# A nanobody against a bacterial DUF6471 domain-containing protein

The target is a DUF6471 domain-containing protein from bacteria: MNMKAREQIKSLLAAKNIKMKELCLLLSEKMGKNYSSNNLSNKLIRGSITYNEVLLIADILGYKITFIDTEDFKKRGGGEKPPRHS

The starting nanobody, numbered sequentially along its chain: EVQLLESGGGEVQPGGSLRLSCAASGFTVSSYYMSWYRQAPGKQREWVSHIEESGSTGYAESVKGRFTISRDNAKNTLYLQMSSLRAEDTAVYYCARLSKEGGRYHTVWGQGTLVTVKP

Folding the sequences together gives this model.
């Protein structure tokens, strides 16, 4: 089980000073079903949280999820960016 | 000042009905995402129902088919019609306005109205 999602979401809650219970209330409204703190914690522990759930959590907490091309990230490590076609 | 005032709670027999009201002041109910929540003793507050600005509604699975959310724009009031009430519906019911301000969600809560379903 990869625990990075659980720890990342807990870190974001701390950074925004938002409690798990508060997140669950907002998530419940947006998903149209109830989440308790235990339900969400269990989904994080079991790795059954969906990507759409993570996107919505990010929106609630005021974050945008983006993908960074690993070649662009490697360029910051001292290499030149590979040539791009079209 | 934004305020929400719930009323209509009381004691009722199982299978009975109640209508809760939430009188709003300081804003227009139809311009906001409005919700009902409830909290039973010793339990976490849980979402019951919402009505969006568009008029679209949603319900928690435990209340579908028994509860109906509505609003009266002329009276600036949100309603929750509850029928087929059960003991597990006993709770303090809260009206809530949800908005997103400056990229953050903000919830305004009423003080709540008690619903007791007697065994």
């Amino acid at each position: 089980m990869n625990m990075k999602a659980r720890e990342q979401i807990k870190s974001l809650l701390a950074a925004k000073n938002i409690k798990m219970k508060e997140l669950c209330l907002l998530l419940s409204e947006k998903m149209g079903k109830n989440y308790s703190s235990n339900n969400l914690s269990n989904k994080l522990i079991r790795g059954s949280i969906t990507y759409n759930e993570v996107l919505l959590i990010a929106d609630i907490l005021g974050y945008k999820i983006t993908f960074i091309d690993t070649e662009d990230f490697k360029k910051r490590g001292g290499g030149e960016k590979p040539p791009r076609h079209s | 000042e934004v305020q929400l005032l719930e009323s209509g709670g009381g004691e009722v027999q199982p299978g009975g009905s109640l209508r809760l009201s939430c009188a709003a002041s300081g804003f227009t109910v139809s311009s906001y995402y409005m919700s009902w929540y409830r909290q039973a003793p010793g339990k976490q507050r849980e979402w019951v129902s919402h009505i969006e600005e568009s008029g679209s509604t949603g319900y928690a699975e435990s209340v579908k088919g028994r509860f109906t959310i509505s609003r009266d724009n002329a009276k600036n009031t949100l309603y929750l019609q509850m029928s087929s009430l059960r003991a597990e519906d006993t709770a303090v019911y809260y009206c809530a306005r949800l908005s997103k301000e400056g990229g953050r969600y903000h919830t305004v809560w009423g003080q709540g109205t008690l619903v007791t379903v007697k065994p």

All structures and changes in binding described here are predictions, not measurements.

## The CDR1 and CDR3 contacts

The first mutant, Y33H + L98D, ranks worse than the starting nanobody, which remains the template, the design that receives the next swaps. Originally, Y33 in CDR1 rests against target E29, and L98 in CDR3 against target L26. The mutant cannot be placed reliably. An aspartate may suit neither the hydrophobic leucine nor the nearby glutamate, but its effect is not separated from the histidine's.

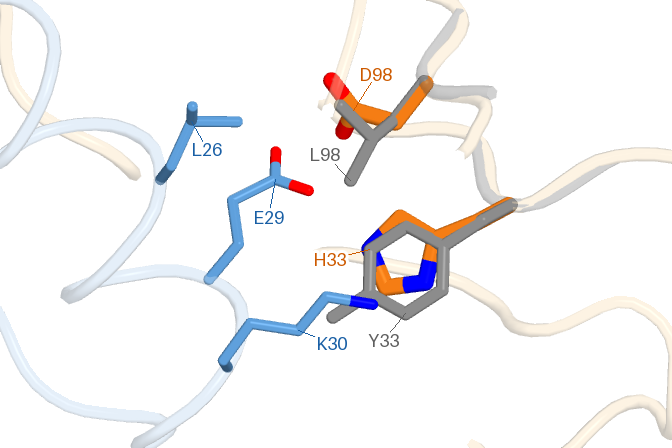
Y33H + L98D overlaid on the template's pose, with old side chains gray, new ones orange, and target L26, E29 and K30 blue. Only one of the repeated predictions is pictured each time, with dashes for its possible hydrogen bonds; the text follows the consensus of the predictions, so the two can differ.

With T57P + K100L + Y105F, the modelled interaction gets weaker. In the template's CDR3, K100 forms a salt bridge with target D59, while Y105 hydrogen-bonds to that aspartate and lies against target L26 and I60. T57 in CDR2 has no consistent contact. No dependable pose emerges. Removing the lysine's charge and the tyrosine's hydroxyl could explain the loss, as could proline's constraint on the backbone.

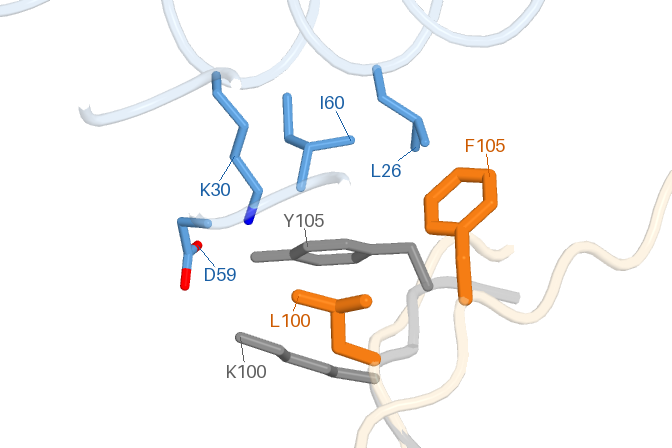
Y105F and K100L on the template's pose, beside target L26, K30, D59 and I60.

Y105V + T107V is less likely to bind, by the model. Valine can reproduce neither the broad ring that Y105 offers target L26 and I60 nor its hydrogen bond to D59. T107, also in CDR3, only grazes target L26, so the tyrosine seems the greater loss, although the mutant's placement is too uncertain to confirm this.

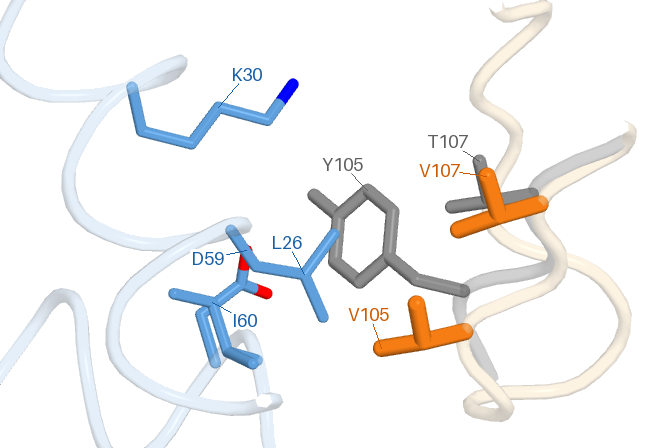
Y105V + T107V superimposed on the template, near target L26, K30, D59 and I60.

L98Y alone ranks worse. A leucine that fits against target L26 gives way to a larger, stiffer aromatic side chain, and the model finds no convincing arrangement of the complex. The ring may be too bulky here.

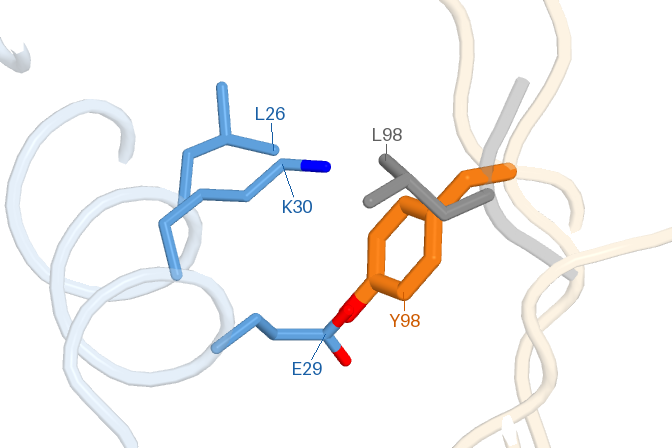
L98Y laid onto the template's pose, with target L26, E29 and K30.

## Around target E29 and K16

Y33R + L98R + R104Q ranks better and becomes the template. R33 keeps the tyrosine's contact with target E29 and adds a salt bridge. R98 still lies against target L26 while pairing with E22 and E29, illustrating how arginine offers both a hydrocarbon stem and a charged tip. In CDR3, neutral Q104 removes a positive charge from beside target K16. Each swap makes electrostatic sense, but none can be credited separately.

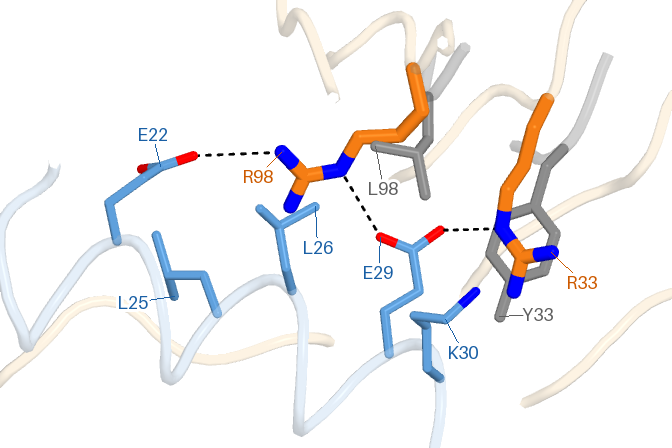
L98R and Y33R facing target E22, L25, L26, E29 and K30.

S35R + Q104Y makes the modelled interaction far weaker. In the template, the small S35 of CDR1 hydrogen-bonds to target E29, and Q104 just brushes target K16. Both replacements are larger, so crowding is possible, but there is no trustworthy pose in which to check.

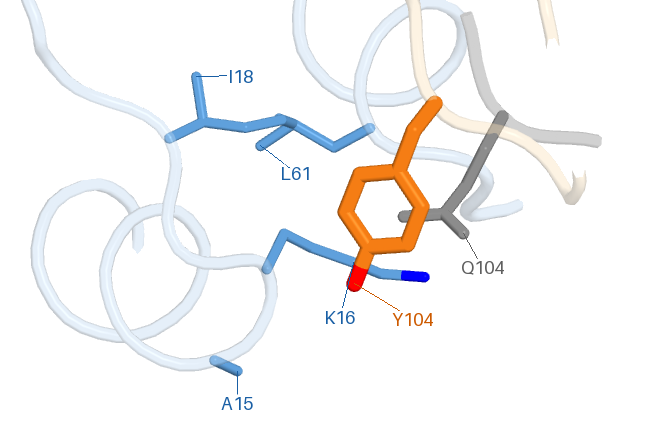
Q104Y beside target A15, K16, I18 and L61.

R33F + R98F + Q104R ranks far worse. Phenylalanines cannot form the salt bridges that R33 makes with target E29 and R98 makes with E22 and E29. Position 104, near target K16 in the template, also regains its positive charge. The pose is unresolved, but a poorer match of charges is a reasonable inference.

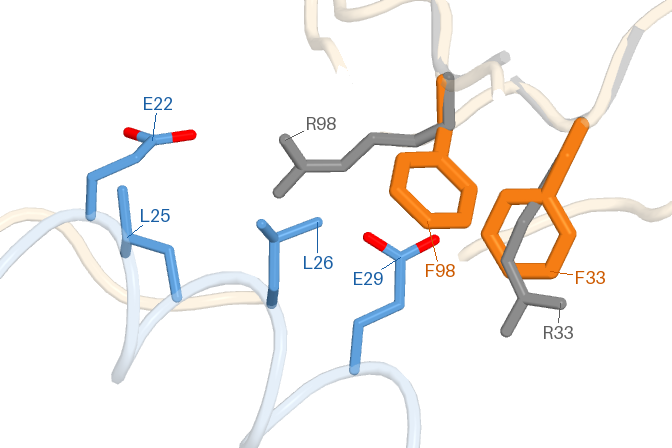
R98F and R33F overlaid on the template's pose, with target E22, L25, L26 and E29.

By the model, S35R + H50R + R98N is less likely to bind. R35 and the CDR2 residue R50 both form salt bridges with target E29, where serine offered a hydrogen bond and histidine a packing contact. However, R33 loses its hold on E29, binder Y37 loses its bond to the backbone of target L25, and N98 keeps none of the arginine's contacts. New hydrogen bonds to the target backbone at A15, G32 and I60 apparently do not compensate. The arginines may be competing for one carboxylate.

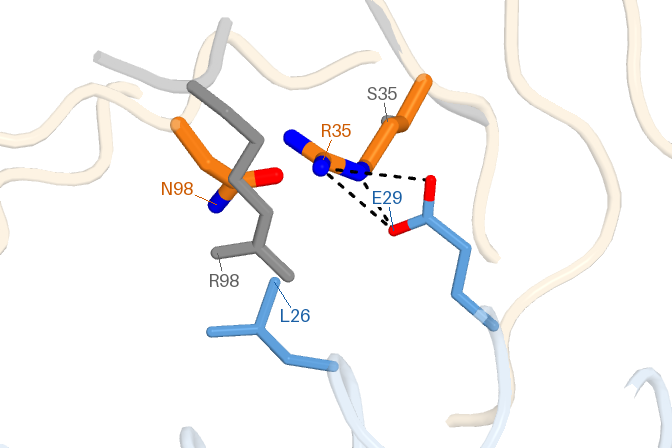
R98N and S35R near target L26 and E29, with the template laid onto the mutant's pose.

## Along target E22, L26 and E29

With T107L, the modelled interaction gets much stronger, and this mutant is the new template. Threonine made only glancing contact with target E22. Leucine settles against target L26, and its backbone hydrogen-bonds to E22. Q104 also engages target K16 through packing and a bond to its backbone. Covering hydrophobic surface probably helps outweigh the costs: binder S35 and Y37 lose their hydrogen bonds to target E29, and R98 now sits near the like charge of target K30.

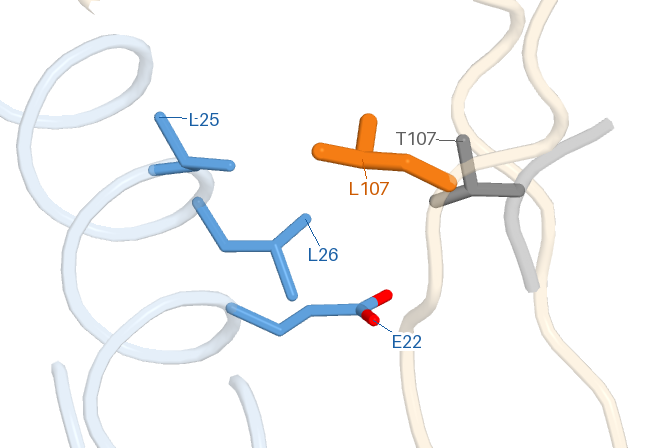
T107L alongside target E22, L25 and L26.

S35R on its own ranks far worse. Where serine only skimmed target E29, arginine presses against it and forms a salt bridge. Elsewhere, R98 shifts toward target I60, and Q104 loses its bond to the backbone of target K16 and its contact with L61. The long side chain seems to disturb the wider fit by more than a salt bridge can repay.

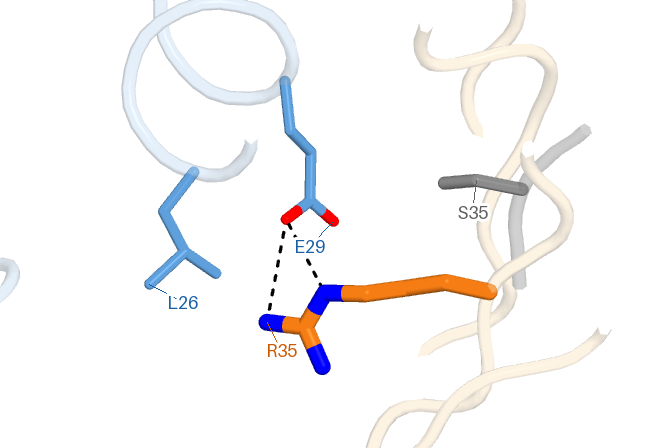
S35R with target L26 and E29.

S35T ranks about the same, so the template keeps serine. Both residues touch target E29 only lightly, and the loss of a hydrogen bond from framework Q44 to the backbone of target S37 has no evident cost. A small, neutral hydroxyl side chain appears to suit this position.

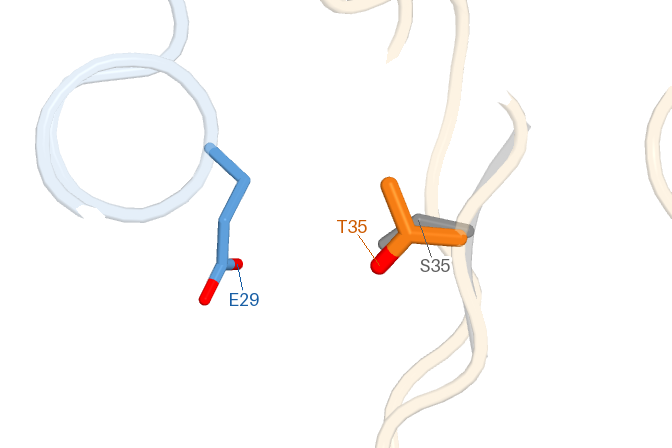
S35T next to target E29.

R33P + L107T weakens the modelled interaction. Proline gives up the packing and salt bridge with target E29, and threonine scarcely reaches target L26. Binder Q104 and Y105 also lose contacts along target D59 to L61. The hydrogen bonds from S35 and Y37 to target E29 return, as does K100's salt bridge with D59, but they seem to be worth less than what is lost.

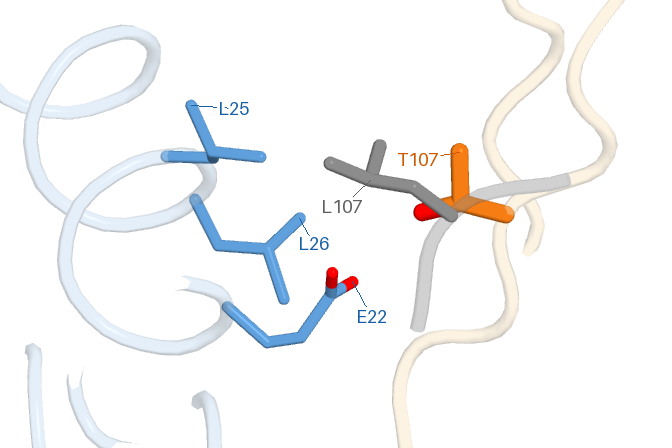
L107T beside target E22, L25 and L26.

## Target D59 to G62 and the neighbours of E29

S35D + Y59R + Y105K is far less likely to bind, by the model. In the template, Y105 lies across target L26, D59 and I60, with a backbone-to-backbone hydrogen bond to I60. Lysine lacks that flat ring, and aspartate at 35 could be repelled by target E29. Binder Y59, in CDR2, only grazes target G32. Without a reliable pose, these explanations stay tentative.

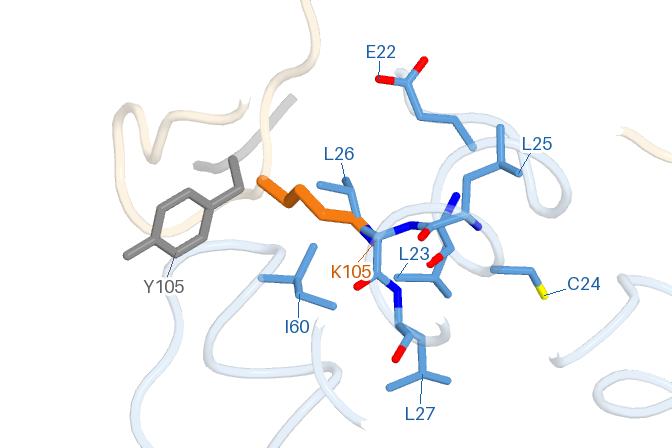
Y105K on the template's pose, with target E22 through L27 and I60.

S35R + R98Q + Y105N ranks far worse. R35 again pairs with target E29, while Q98 retains only a trace of the contact with target L26. N105 still touches target I60 and bonds to its backbone, but no longer covers L26 or D59. Q104 lets go of target K16 and L61. Since S35R alone causes a large drop, the cost of the other swaps is unclear.

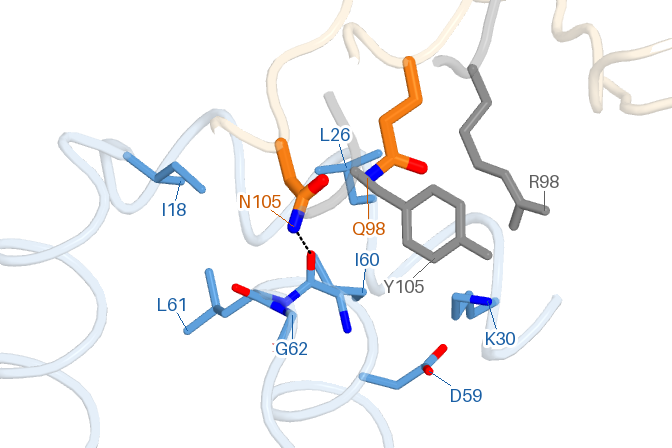
Y105N and R98Q among target L26, K30 and D59 through G62.

R33H + R98L + Y105W leaves the modelled interaction essentially unchanged and is not carried forward. H33 stays against target E29, with a hydrogen bond replacing the salt bridge. L98 makes little contact but removes the charge near target K30. W105 keeps the contacts with target D59 and I60 and trades L26 for K30. Binder S35 and Y37 regain hydrogen bonds to target E29 as Q104 and L107 lose theirs to K16 and E22, so gains and losses may cancel.

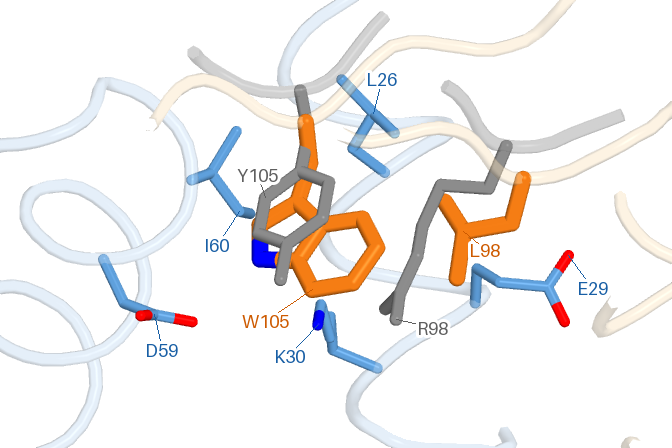
Y105W and R98L with target L26, E29, K30, D59 and I60.

G103N, in CDR3, is about as likely to bind as the template, by the model, and glycine stays. The glycine only skims target D59 through G62, whereas asparagine rests on G62 and hydrogen-bonds to its backbone and to target K16. These added contacts do not explain the flat result. Perhaps they merely replace bonds to water.

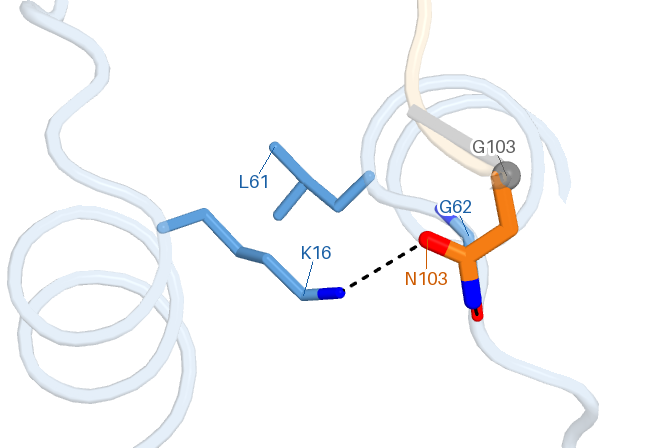
G103N near target K16, L61 and G62.

H50Y also ranks level with the template, which retains histidine. A hydrogen bond from H50 to target E29 is exchanged for tyrosine packing against the same residue, apparently an even trade.

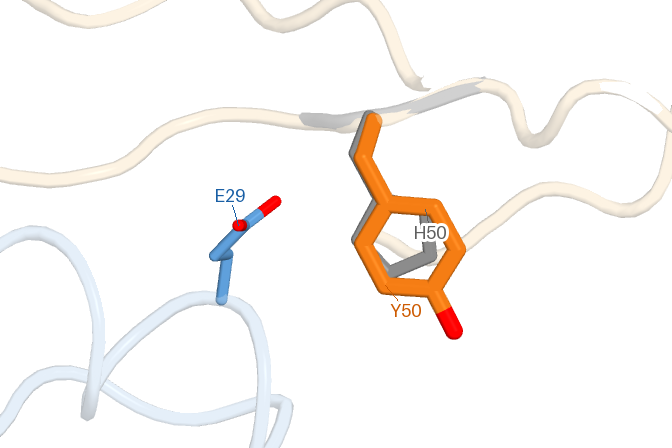
H50Y beside target E29.

R98L + G103A ranks better and takes over as the template. Leucine, the original residue at 98, now lies against target E29 instead of L26, and the like-charge pairing with target K30 is gone. Alanine makes firmer contact with target G62 than glycine did. Binder S35 and Y37 recover their hydrogen bonds to target E29, and R33 adds one to its backbone, although Y105 leaves target L26 and Q44 loses its bond to the backbone of target S37. Charge relief and closer packing may both contribute, as neither swap is tested alone.

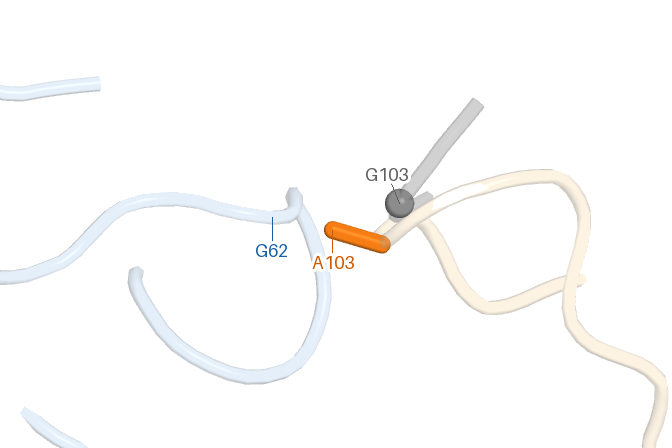
G103A next to target G62.

With R33Y + A103I, the modelled interaction gets far weaker, and the template stands. Tyrosine cannot replace R33's salt bridge with target E29, and branched isoleucine may fit poorly where alanine meets target G62. The mutant has no well-defined pose, and either swap could be responsible.

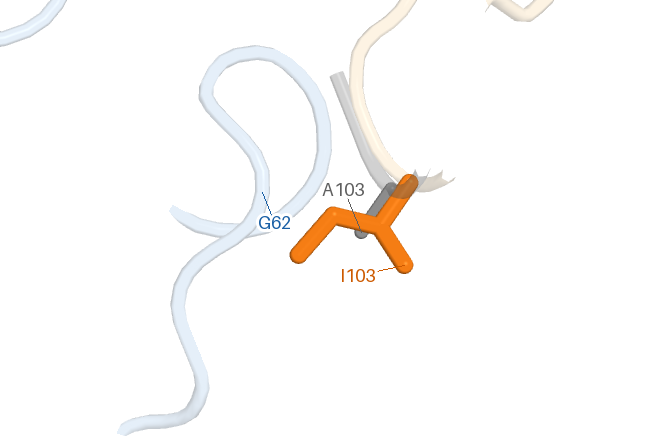
A103I superimposed on the template's pose, beside target G62.

## The whole interface

The best design overall carries Y33R + G103A + R104Q + T107L. It ranks far better than the starting nanobody, and its interface is predicted with confidence.

Its sequence is: EVQLLESGGGEVQPGGSLRLSCAASGFTVSSYRMSWYRQAPGKQREWVSHIEESGSTGYAESVKGRFTISRDNAKNTLYLQMSSLRAEDTAVYYCARLSKEGAQYHLVWGQGTLVTVKP

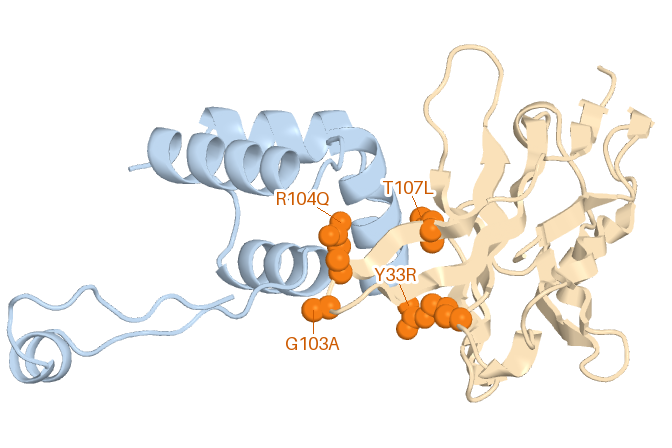
The final complex, with the target pale blue, the binder pale orange, and side chains that differ from the start as orange spheres.

The predictions favor a binder that surrounds target E29 with arginine at 33 and hydrogen-bond donors at S35, Y37 and H50, though tyrosine is tolerated at 50. Position 35 does best small and neutral, as serine or threonine. Position 98 accepts leucine or arginine, with leucine in the best combination.

They also favor hydrophobic cover for target L25 and L26. Leucine at 107 gives the clearest gain from a single swap, and framework Y37, R45 and W109 add packing on target L25. Framework W47 spans target S28, E29, G32 and K33. None of these framework positions is varied. In CDR3, the preferred pattern is a large aromatic residue at 105 against target D59 and I60, neutral glutamine at 104 beside target K16, and a compact residue at 103 against target G62.

The predictions argue most directly against arginine at 35 and tyrosine at 98. Less certainly, because the swaps come in combinations, they disfavor acidic residues near target E29, positive charges near target K16 or K30, isoleucine at 103, and loss of the aromatic ring at 105.